# Nanobody substitutions against a Moraxella CdiI immunity protein domain-containing protein

Target sequence: MKKISRNHLEKLYDLETILSYLNPDIISDDVYDKLVHLSFDDYDRIIDIAYANHFESLDDINKNAFKKIINQSLNELSDEDIDYIFQSTTYFPMENSENHQFVKNLLLTIKDRFDWI

Starting nanobody, numbered sequentially rather than by an antibody scheme: QVQLAETGGGLVQPGGARTLSCAASESDVDVIKMGWYRQAPGKPRELVAEISVSGLTIYGDSLKGRFTISRDNAANTVNLQMNNLAPEDTALYYCNAYVYVDDKMVNYWGQGTQVTVSS

Folding the sequences together gives this model.
């Protein structure tokens, strides 16, 4: 039936935690108002509004945790897993048919911008 | 069936600090994520902080780095260190936990603990 291993659930909800910065039930009205009018392919602007201030305040341990979880999500979660978490977590107005592609592109853009030299 | 016990609320002066603590009542359940939300009168509930079992943390966007969440996975306990408290931090603070039980995720809430910042 619909059994999911504990380990897989942890990975799903790690992605859910990253996506919480786009969840209108969690973010402030000010952040939501800035996000809702963006083109969904403007990843740099989405990151500037929803992620950048939070990431700038993180210590190295938490930054490394985000790095690990982003790589885990890209490498180990199916498109179906990503679509499920996106639909159950975020209400960001965009086409549902390619939610996993939006998430993957967002995560890849975050990864590129967070260059740990 | 899981109950969340919040402690640490109370009256505090502006600029002061508080540690909130929350413990899940069942040791044999899989607590996947724990966190804190707050609600001031007449305002919507908002995220304060969450921490996953893997240690990933997120914070609400209005906190300006003043709050730190930490977790003891062995005790299923989450702590919230709040520093430099201001009157706008006055709210009912709720513990929240995502628990895997009976092959599904279940979301539990505590009854809340009041933090009041005033002289």
């Amino acid at each position: 039936m619909k059994k999911i291993s504990r380990n897989h659930l942890e990975k799903l909800y790690d992605l859910e935690t990253i996506l919480s910065y786009l969840n209108p039930d969690i973010i402030s009205d000010d952040v939501y108002d800035k996000l809702v009018h963006l083109s969904f392919d403007d990843y740099d602007r989405i990151i500037d509004i929803a992620y950048a201030n939070h990431f700038e305040s993180l210590d190295d341990i938490n930054k490394n945790a985000f790095k690990k979880i982003i790589n885990q999500s890209l490498n180990e979660l199916s498109d179906e897993d990503i679509d499920y978490i996106f639909q159950s977590t975020t209400y960001f107005p965009m086409e549902n048919s390619e939610n996993h592609q939006f998430v993957k592109n967002l995560l890849l853009t975050i990864k590129d911008r967070f260059d740990w030299i | 069936q899981v109950q969340l016990a919040e402690t640490g609320g109370g009256l505090v002066q502006p600029g002061g600090a508080r540690t909130l603590s929350c413990a899940a009542s069942e040791s044999d359940v899989d607590v996947i994520k724990m966190g804190w939300y707050r609600q001031a009168p007449g305002k919507p509930r908002e995220l304060v902080a969450e921490i996953s079992v893997s240690g990933l943390t997120i914070y609400g966007d209005s906190l300006k780095g003043r709050f730190t969440i930490s977790r003891d996975n062995a005790a299923n306990t989450v702590n919230l260190q709040m520093n430099n408290l201001a009157p706008e931090d006055t709210a009912l603070y709720y513990c929240n936990a995502y628990v895997y039980v009976d092959d599904k995720m279940v979301n539990y809430w505590g009854q809340g603990t009041q933090v009041t910042v005033s002289s």

All structures and effects on binding here are computational predictions, not measurements.

## Y100I

The predicted interface of Y100I is likely worse than that of the starting design, which remains the baseline. In CDR3, isoleucine still meets target L9, as tyrosine did, but binder M105 loses its contact with that leucine. New contacts from binder Y37 to target I26 and from the binder Y59 backbone to target H54 do not compensate. The smaller side chain may cover L9 less well than a ring.

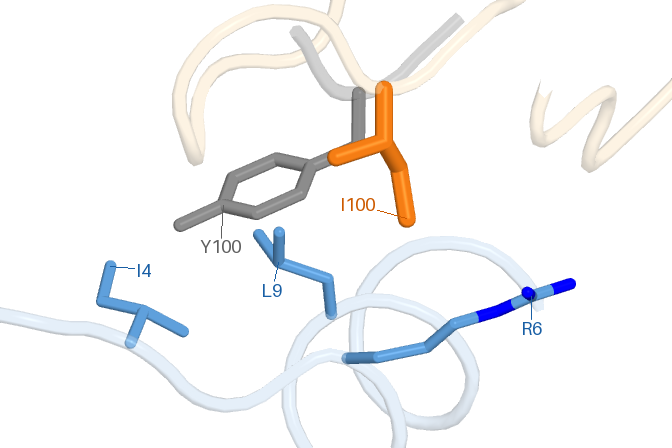
Y100I near target I4, R6 and L9, with the old side chain gray, the new one orange and target residues blue. Throughout, dashed lines are the polar contacts of just the one model drawn; only those that persist from model to model count as bonds in the text.

## Y98S/D103G

The Y98S/D103G variant's engagement with the target likely fades, and it is dropped. These CDR3 substitutions remove the contacts of binder Y98 with target Y13 and of D103 with target K3. Serine finds no lasting partner, while glycine makes a backbone hydrogen bond to target Y84. Either loss could be responsible.

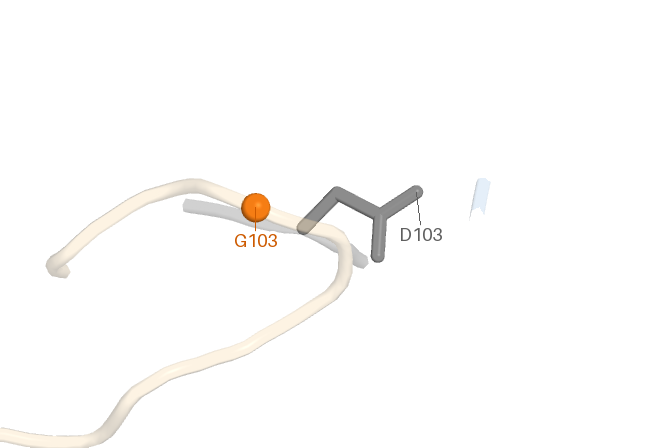
D103G, with the old binder laid onto the new pose.

## Y100W

With Y100W, the binder is expected to bind more tightly, and this becomes the baseline. Tryptophan keeps tyrosine's contact with target L9 and also reaches target I4. Binder I32 now meets L9 as M105 leaves it. The broader ring probably buries more of this hydrophobic patch.

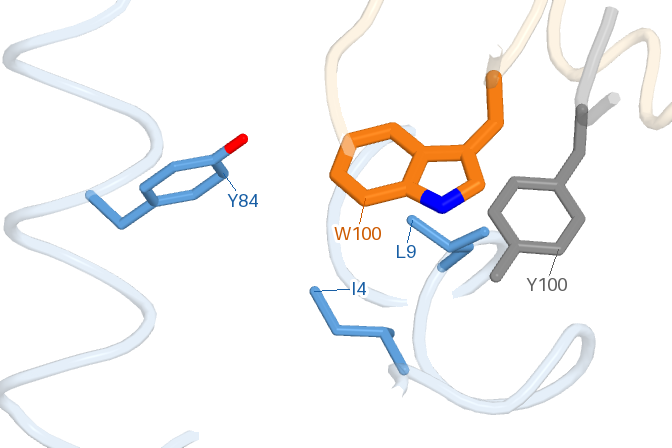
Y100W near target I4, L9 and Y84.

## I32F/L56Y

The modelled interface of I32F/L56Y is likely far worse than the baseline's, so neither substitution stays. In CDR1, F32 keeps target L9 and Y13 but trades R6 for E10, and binder W100 loses target I4.

In CDR2, L56 lay against target T17, I18, A65, F66 and I69. Tyrosine swaps A65 for N62 and adds hydrogen bonds to target Y21 and H54. Its length and hydroxyl may suit this mostly nonpolar site poorly, though F32 could also contribute.

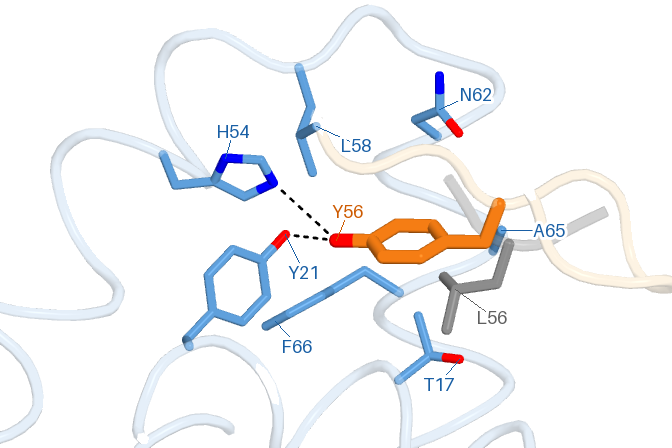
L56Y among target T17, Y21, H54, L58, N62, A65 and F66.

## Y59N

Predicted engagement fades with Y59N, and the baseline stands. CDR2 residue Y59 made a backbone hydrogen bond to target H54, whereas asparagine only grazes target Y21 and H54. Binder L56 also loses target A65. Since the lost bond belongs to the main chain, the ring may act indirectly by holding this segment in place.

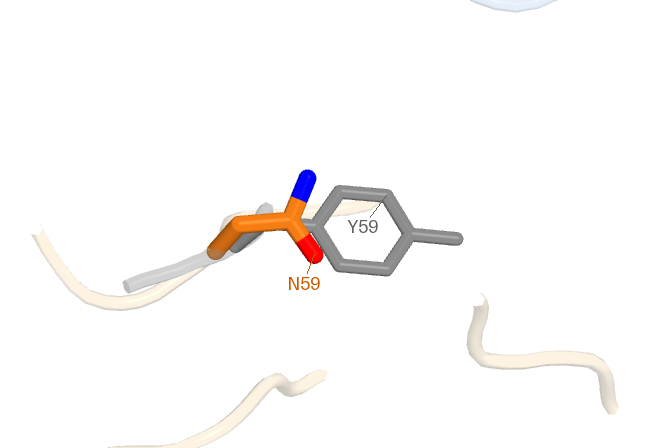
The Y59N substitution in close-up.

## S54A/G55S

With S54A/G55S, the binder is expected to bind far less tightly, and the pair is discarded. No reliable pose emerges. Alanine cannot make the hydrogen bond from binder S54 to target D14, and replacing G55, which only brushed target N62, may strain the CDR2 turn.

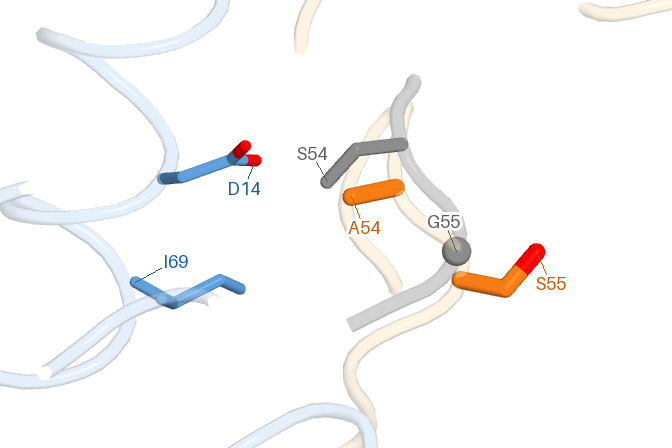
S54A/G55S near target D14 and I69.

## G55N/D103H

The computed interface of G55N/D103H is likely much worse than the baseline's, so it is set aside. N55 lacks even glycine's faint contact with target N62, and position 103 shifts from grazing target K3 to grazing M1. Such marginal contacts do not explain the drop, but glycine's backbone freedom may matter.

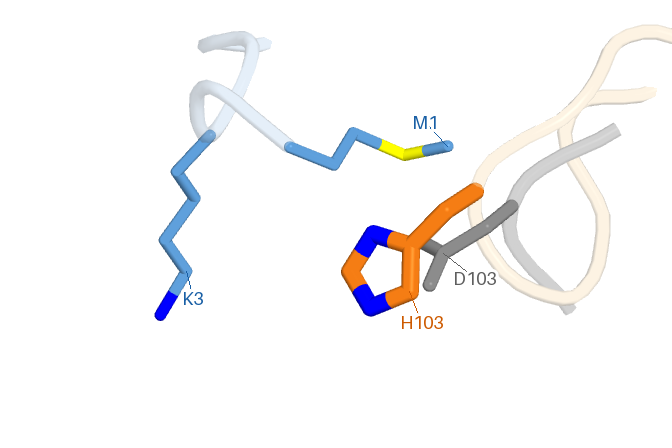
D103H near target M1 and K3.

## D30V/T57A

The D30V/T57A variant's engagement likely intensifies, and both substitutions join Y100W in the baseline. In CDR1, valine gives up D30's salt bridge to target R6 but still rests against that arginine. In CDR2, A57 hydrogen-bonds to target N62 through its backbone, preserving a link that threonine also made. Neither polar side chain appears essential, although the contacts do not explain the gain.

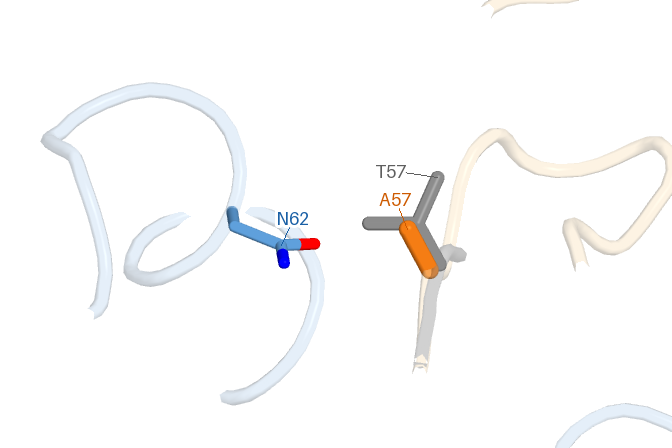
T57A beside target N62.

## S52I/W100R

With S52I/W100R, binding is expected to be far weaker, and the baseline is unchanged. The binder has no dependable placement. Isoleucine removes the hydroxyl that bonded CDR2 residue S52 to target D14, while arginine puts a charge where W100 covered hydrophobic target L9. Either could be disruptive.

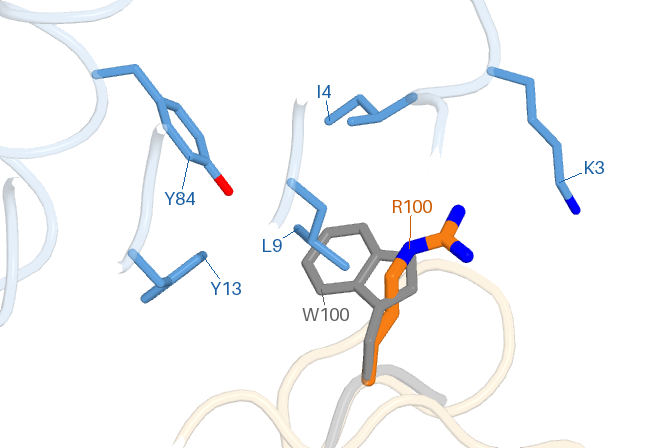
W100R laid onto the earlier design's pose, near target K3, I4, L9, Y13 and Y84.

## I32L/L56F

The predicted interface of I32L/L56F is about equal to the baseline's, and the pair is not adopted. Binder L32 adds target E10 to L9 and Y13. F56 keeps target I18, F66 and I69, exchanging T17 and A65 for Y21, L58 and N62. Nearby, binder K33 and S52 gain packing against target T17 while I58 loses it, and the Y59 backbone loses its bond, by now to target Y21. The site around position 56 seems to accept a nonpolar ring, with no net benefit in this pairing.

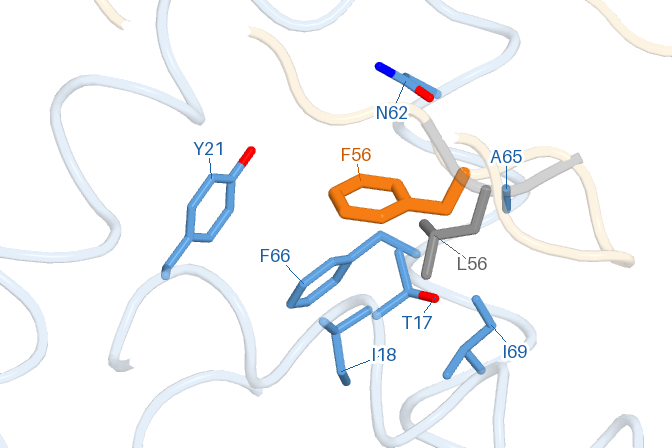
L56F among target T17, I18, Y21, N62, A65, F66 and I69.

## N107D

Engagement likely remains steady with N107D, which is not carried forward. Neither side chain at this CDR3 position makes a persistent target contact, so the added charge probably has little to act on.

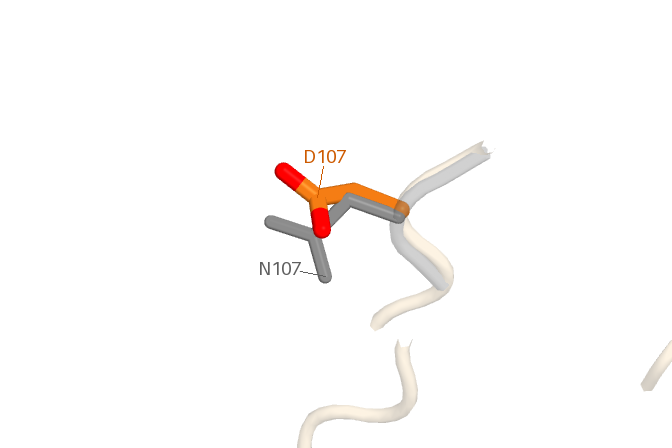
The N107D substitution in close-up.

## S54H/I58A

With S54H/I58A, the binder is expected to bind much less tightly, and the baseline stays. The new histidine keeps serine's hydrogen bond to target D14 and presses against D14 and E10. Also in CDR2, shrinking I58 to alanine keeps target Y21 but loses T17. Binder L56 loses target A65, while binder E50 gains a bond to target S20. Crowding at 54 or a gap at 58 may outweigh the preserved bond.

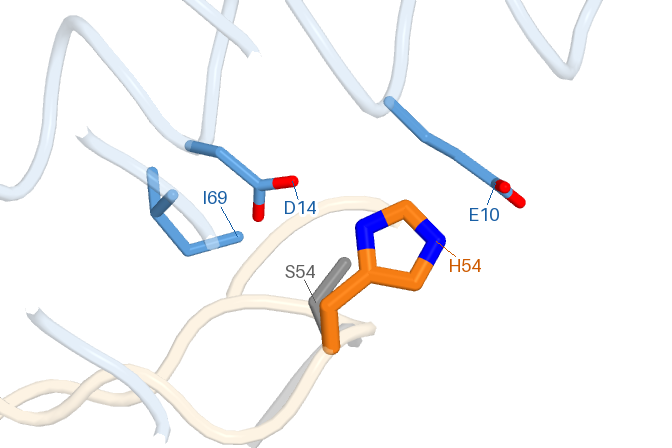
S54H near target E10, D14 and I69.

## V53S/Y59F

The modelled interface of V53S/Y59F is likely on a par with the baseline's, which is retained. In CDR2, serine keeps valine's contact with target E10 and adds a hydrogen bond to it. F59 preserves the backbone bond to target Y21, suggesting that the tyrosine hydroxyl is dispensable.

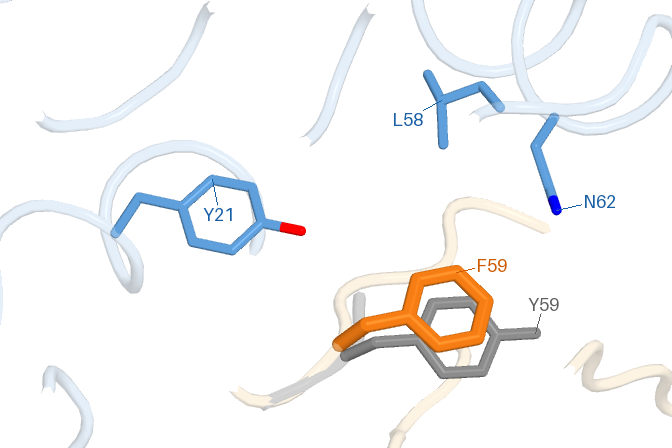
Y59F near target Y21, L58 and N62.

## Y59L

The Y59L variant's engagement likely fades sharply, and it is dropped. The backbone bond to target Y21 disappears, leaving only a glancing contact with target H54. Taken with the asparagine and phenylalanine variants, this suggests that position 59 needs an aromatic ring and that hydrophobicity alone is insufficient.

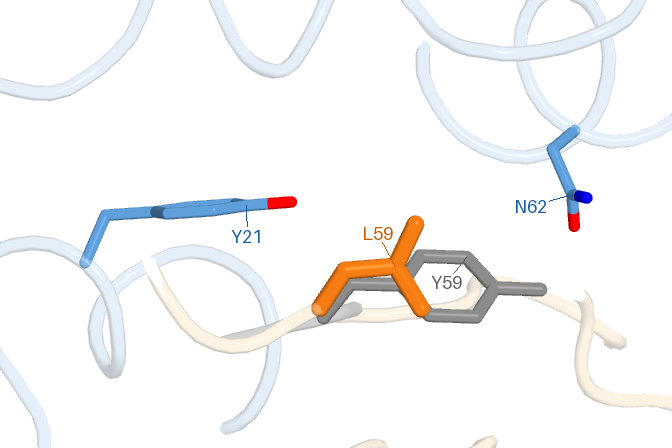
Y59L near target Y21 and N62.

## K33N/L56Q

With K33N/L56Q, the binder is expected to bind far less tightly, so the baseline holds. Its position on the target becomes uncertain. Asparagine cannot replace the salt bridge from CDR1 residue K33 to target E16, and glutamine brings a polar amide to leucine's site among target I18, F66 and I69. The two effects cannot be separated.

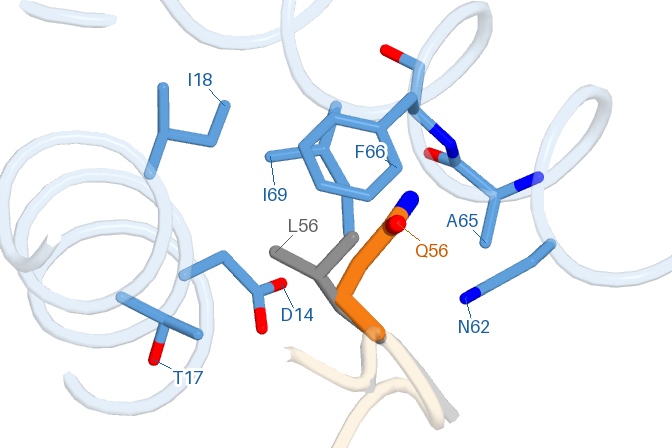
L56Q laid onto the earlier design's pose, near target D14, T17, I18, N62, A65, F66 and I69.

## G55Q/L56Y

The computed interface of G55Q/L56Y is likely far worse than the baseline's, and neither substitution is kept. Q55 skims target N62, where glycine skimmed both N62 and A65. Y56 retains all of leucine's partners and hydrogen-bonds to target Y21, but the binder Y59 backbone loses its own bond to Y21. The hydroxyl may displace that interaction, or losing glycine may distort the turn.

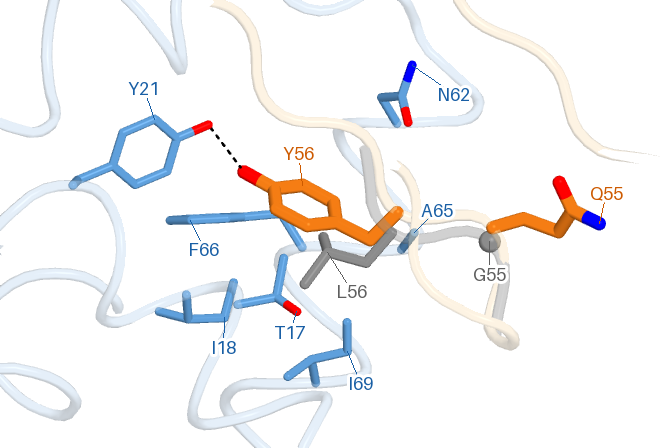
G55Q/L56Y near target T17, I18, Y21, N62, A65, F66 and I69.

## S52T/Y98K

Predicted engagement intensifies with S52T/Y98K, which becomes the baseline. Threonine preserves serine's hydrogen bond to target D14 and adds packing against T17, plausibly through its extra methyl group. Binder K33 gains a bond to target T17, L56 reaches target D14, and W100 reaches target Y13. Position 98 has no stable contact here as either tyrosine or lysine. The contacts point to T52, but lysine could help through attraction to the acidic target.

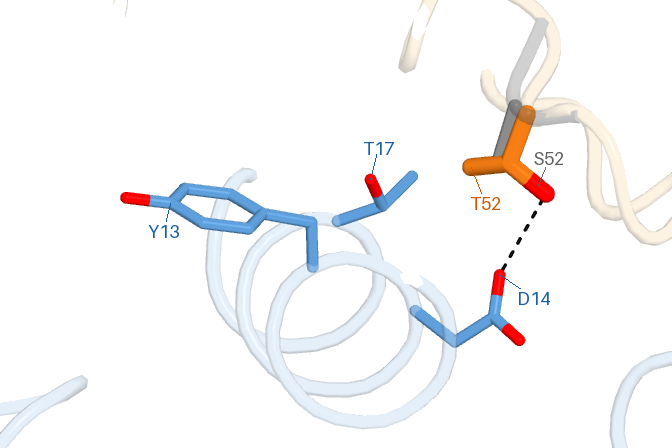
S52T near target Y13, D14 and T17.

## V30F/W100F

With V30F/W100F, the binder is expected to bind about as tightly, and the baseline is kept. F30 extends valine's contact with target R6 to L9 and E10, while F100 holds target L9 but loses Y13. A gain at one position may offset a loss at the other.

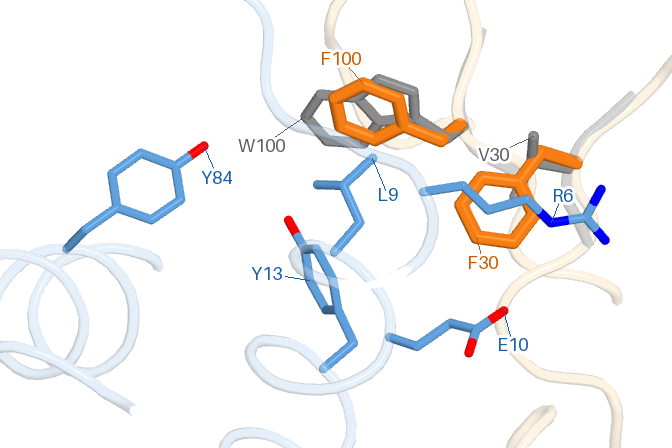
V30F/W100F near target R6, L9, E10, Y13 and Y84.

## S54A/I58F

The predicted interface of S54A/I58F is likely much worse than the baseline's, so it is discarded. A54 loses the hydrogen bond to target D14 and touches I69 instead. F58 keeps target Y21 but moves from T17 to I26, which binder L47 no longer reaches. Binder L56 also loses target D14, and Y59 loses its bond to target Y21. Both the missing hydroxyl and the bulkier ring may unsettle CDR2.

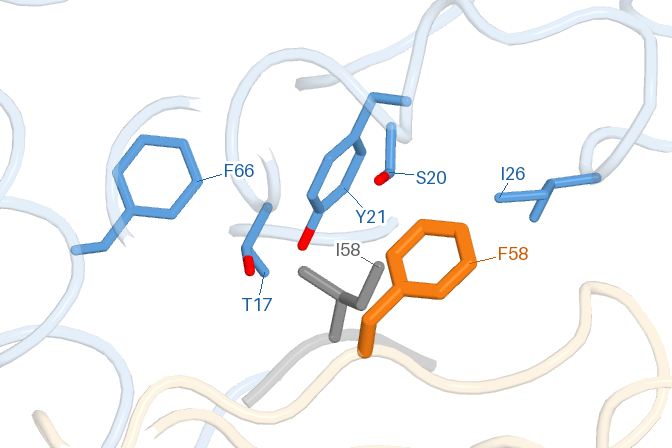
I58F near target T17, S20, Y21, I26 and F66.

## What the predictions favor

The best design carries D30V/S52T/T57A/Y98K/Y100W. It has a confidently modelled interface and is predicted to bind far better than the starting nanobody.

Final sequence: QVQLAETGGGLVQPGGARTLSCAASESDVVVIKMGWYRQAPGKPRELVAEITVSGLAIYGDSLKGRFTISRDNAANTVNLQMNNLAPEDTALYYCNAKVWVDDKMVNYWGQGTQVTVSS

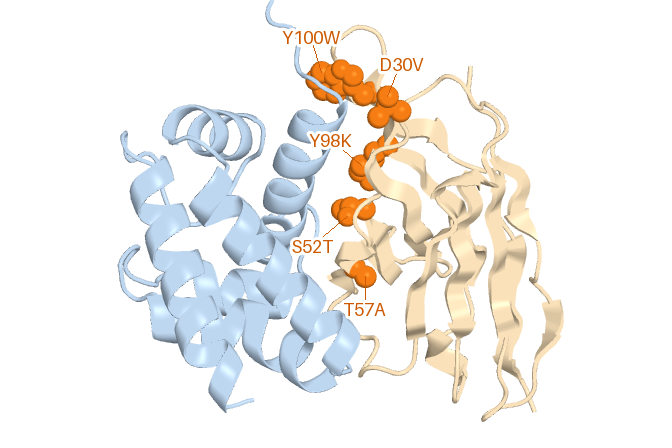
The final complex, with the target pale blue, the binder pale orange and side chains that differ from the start as orange spheres.

CDR2 carries much of the interface, against a largely helical target surface. The predictions favor small hydroxyl side chains at binder positions 52 and 54 for target D14, and glycine at 55. They favor a nonpolar residue at 56 for target I18, F66 and I69, isoleucine at 58 for target T17 and Y21, and an aromatic ring at 59.

Around target L9 and Y13, they favor a large aromatic at 100, with tryptophan ahead of tyrosine, supported by I32 and M105. Binder K33 supplies a positive charge for target E16, and position 30 needs no acid to sit against target R6. Framework L47 and D61 meet the target loop at I26 and S28, though neither is varied.

The clearest substitutions to avoid are isoleucine at 100 and asparagine or leucine at 59. Replacing S54, G55 or I58, putting tyrosine or glutamine at 56, and introducing S52I or W100R all accompany large predicted losses, but only in pairs, so their individual costs remain uncertain.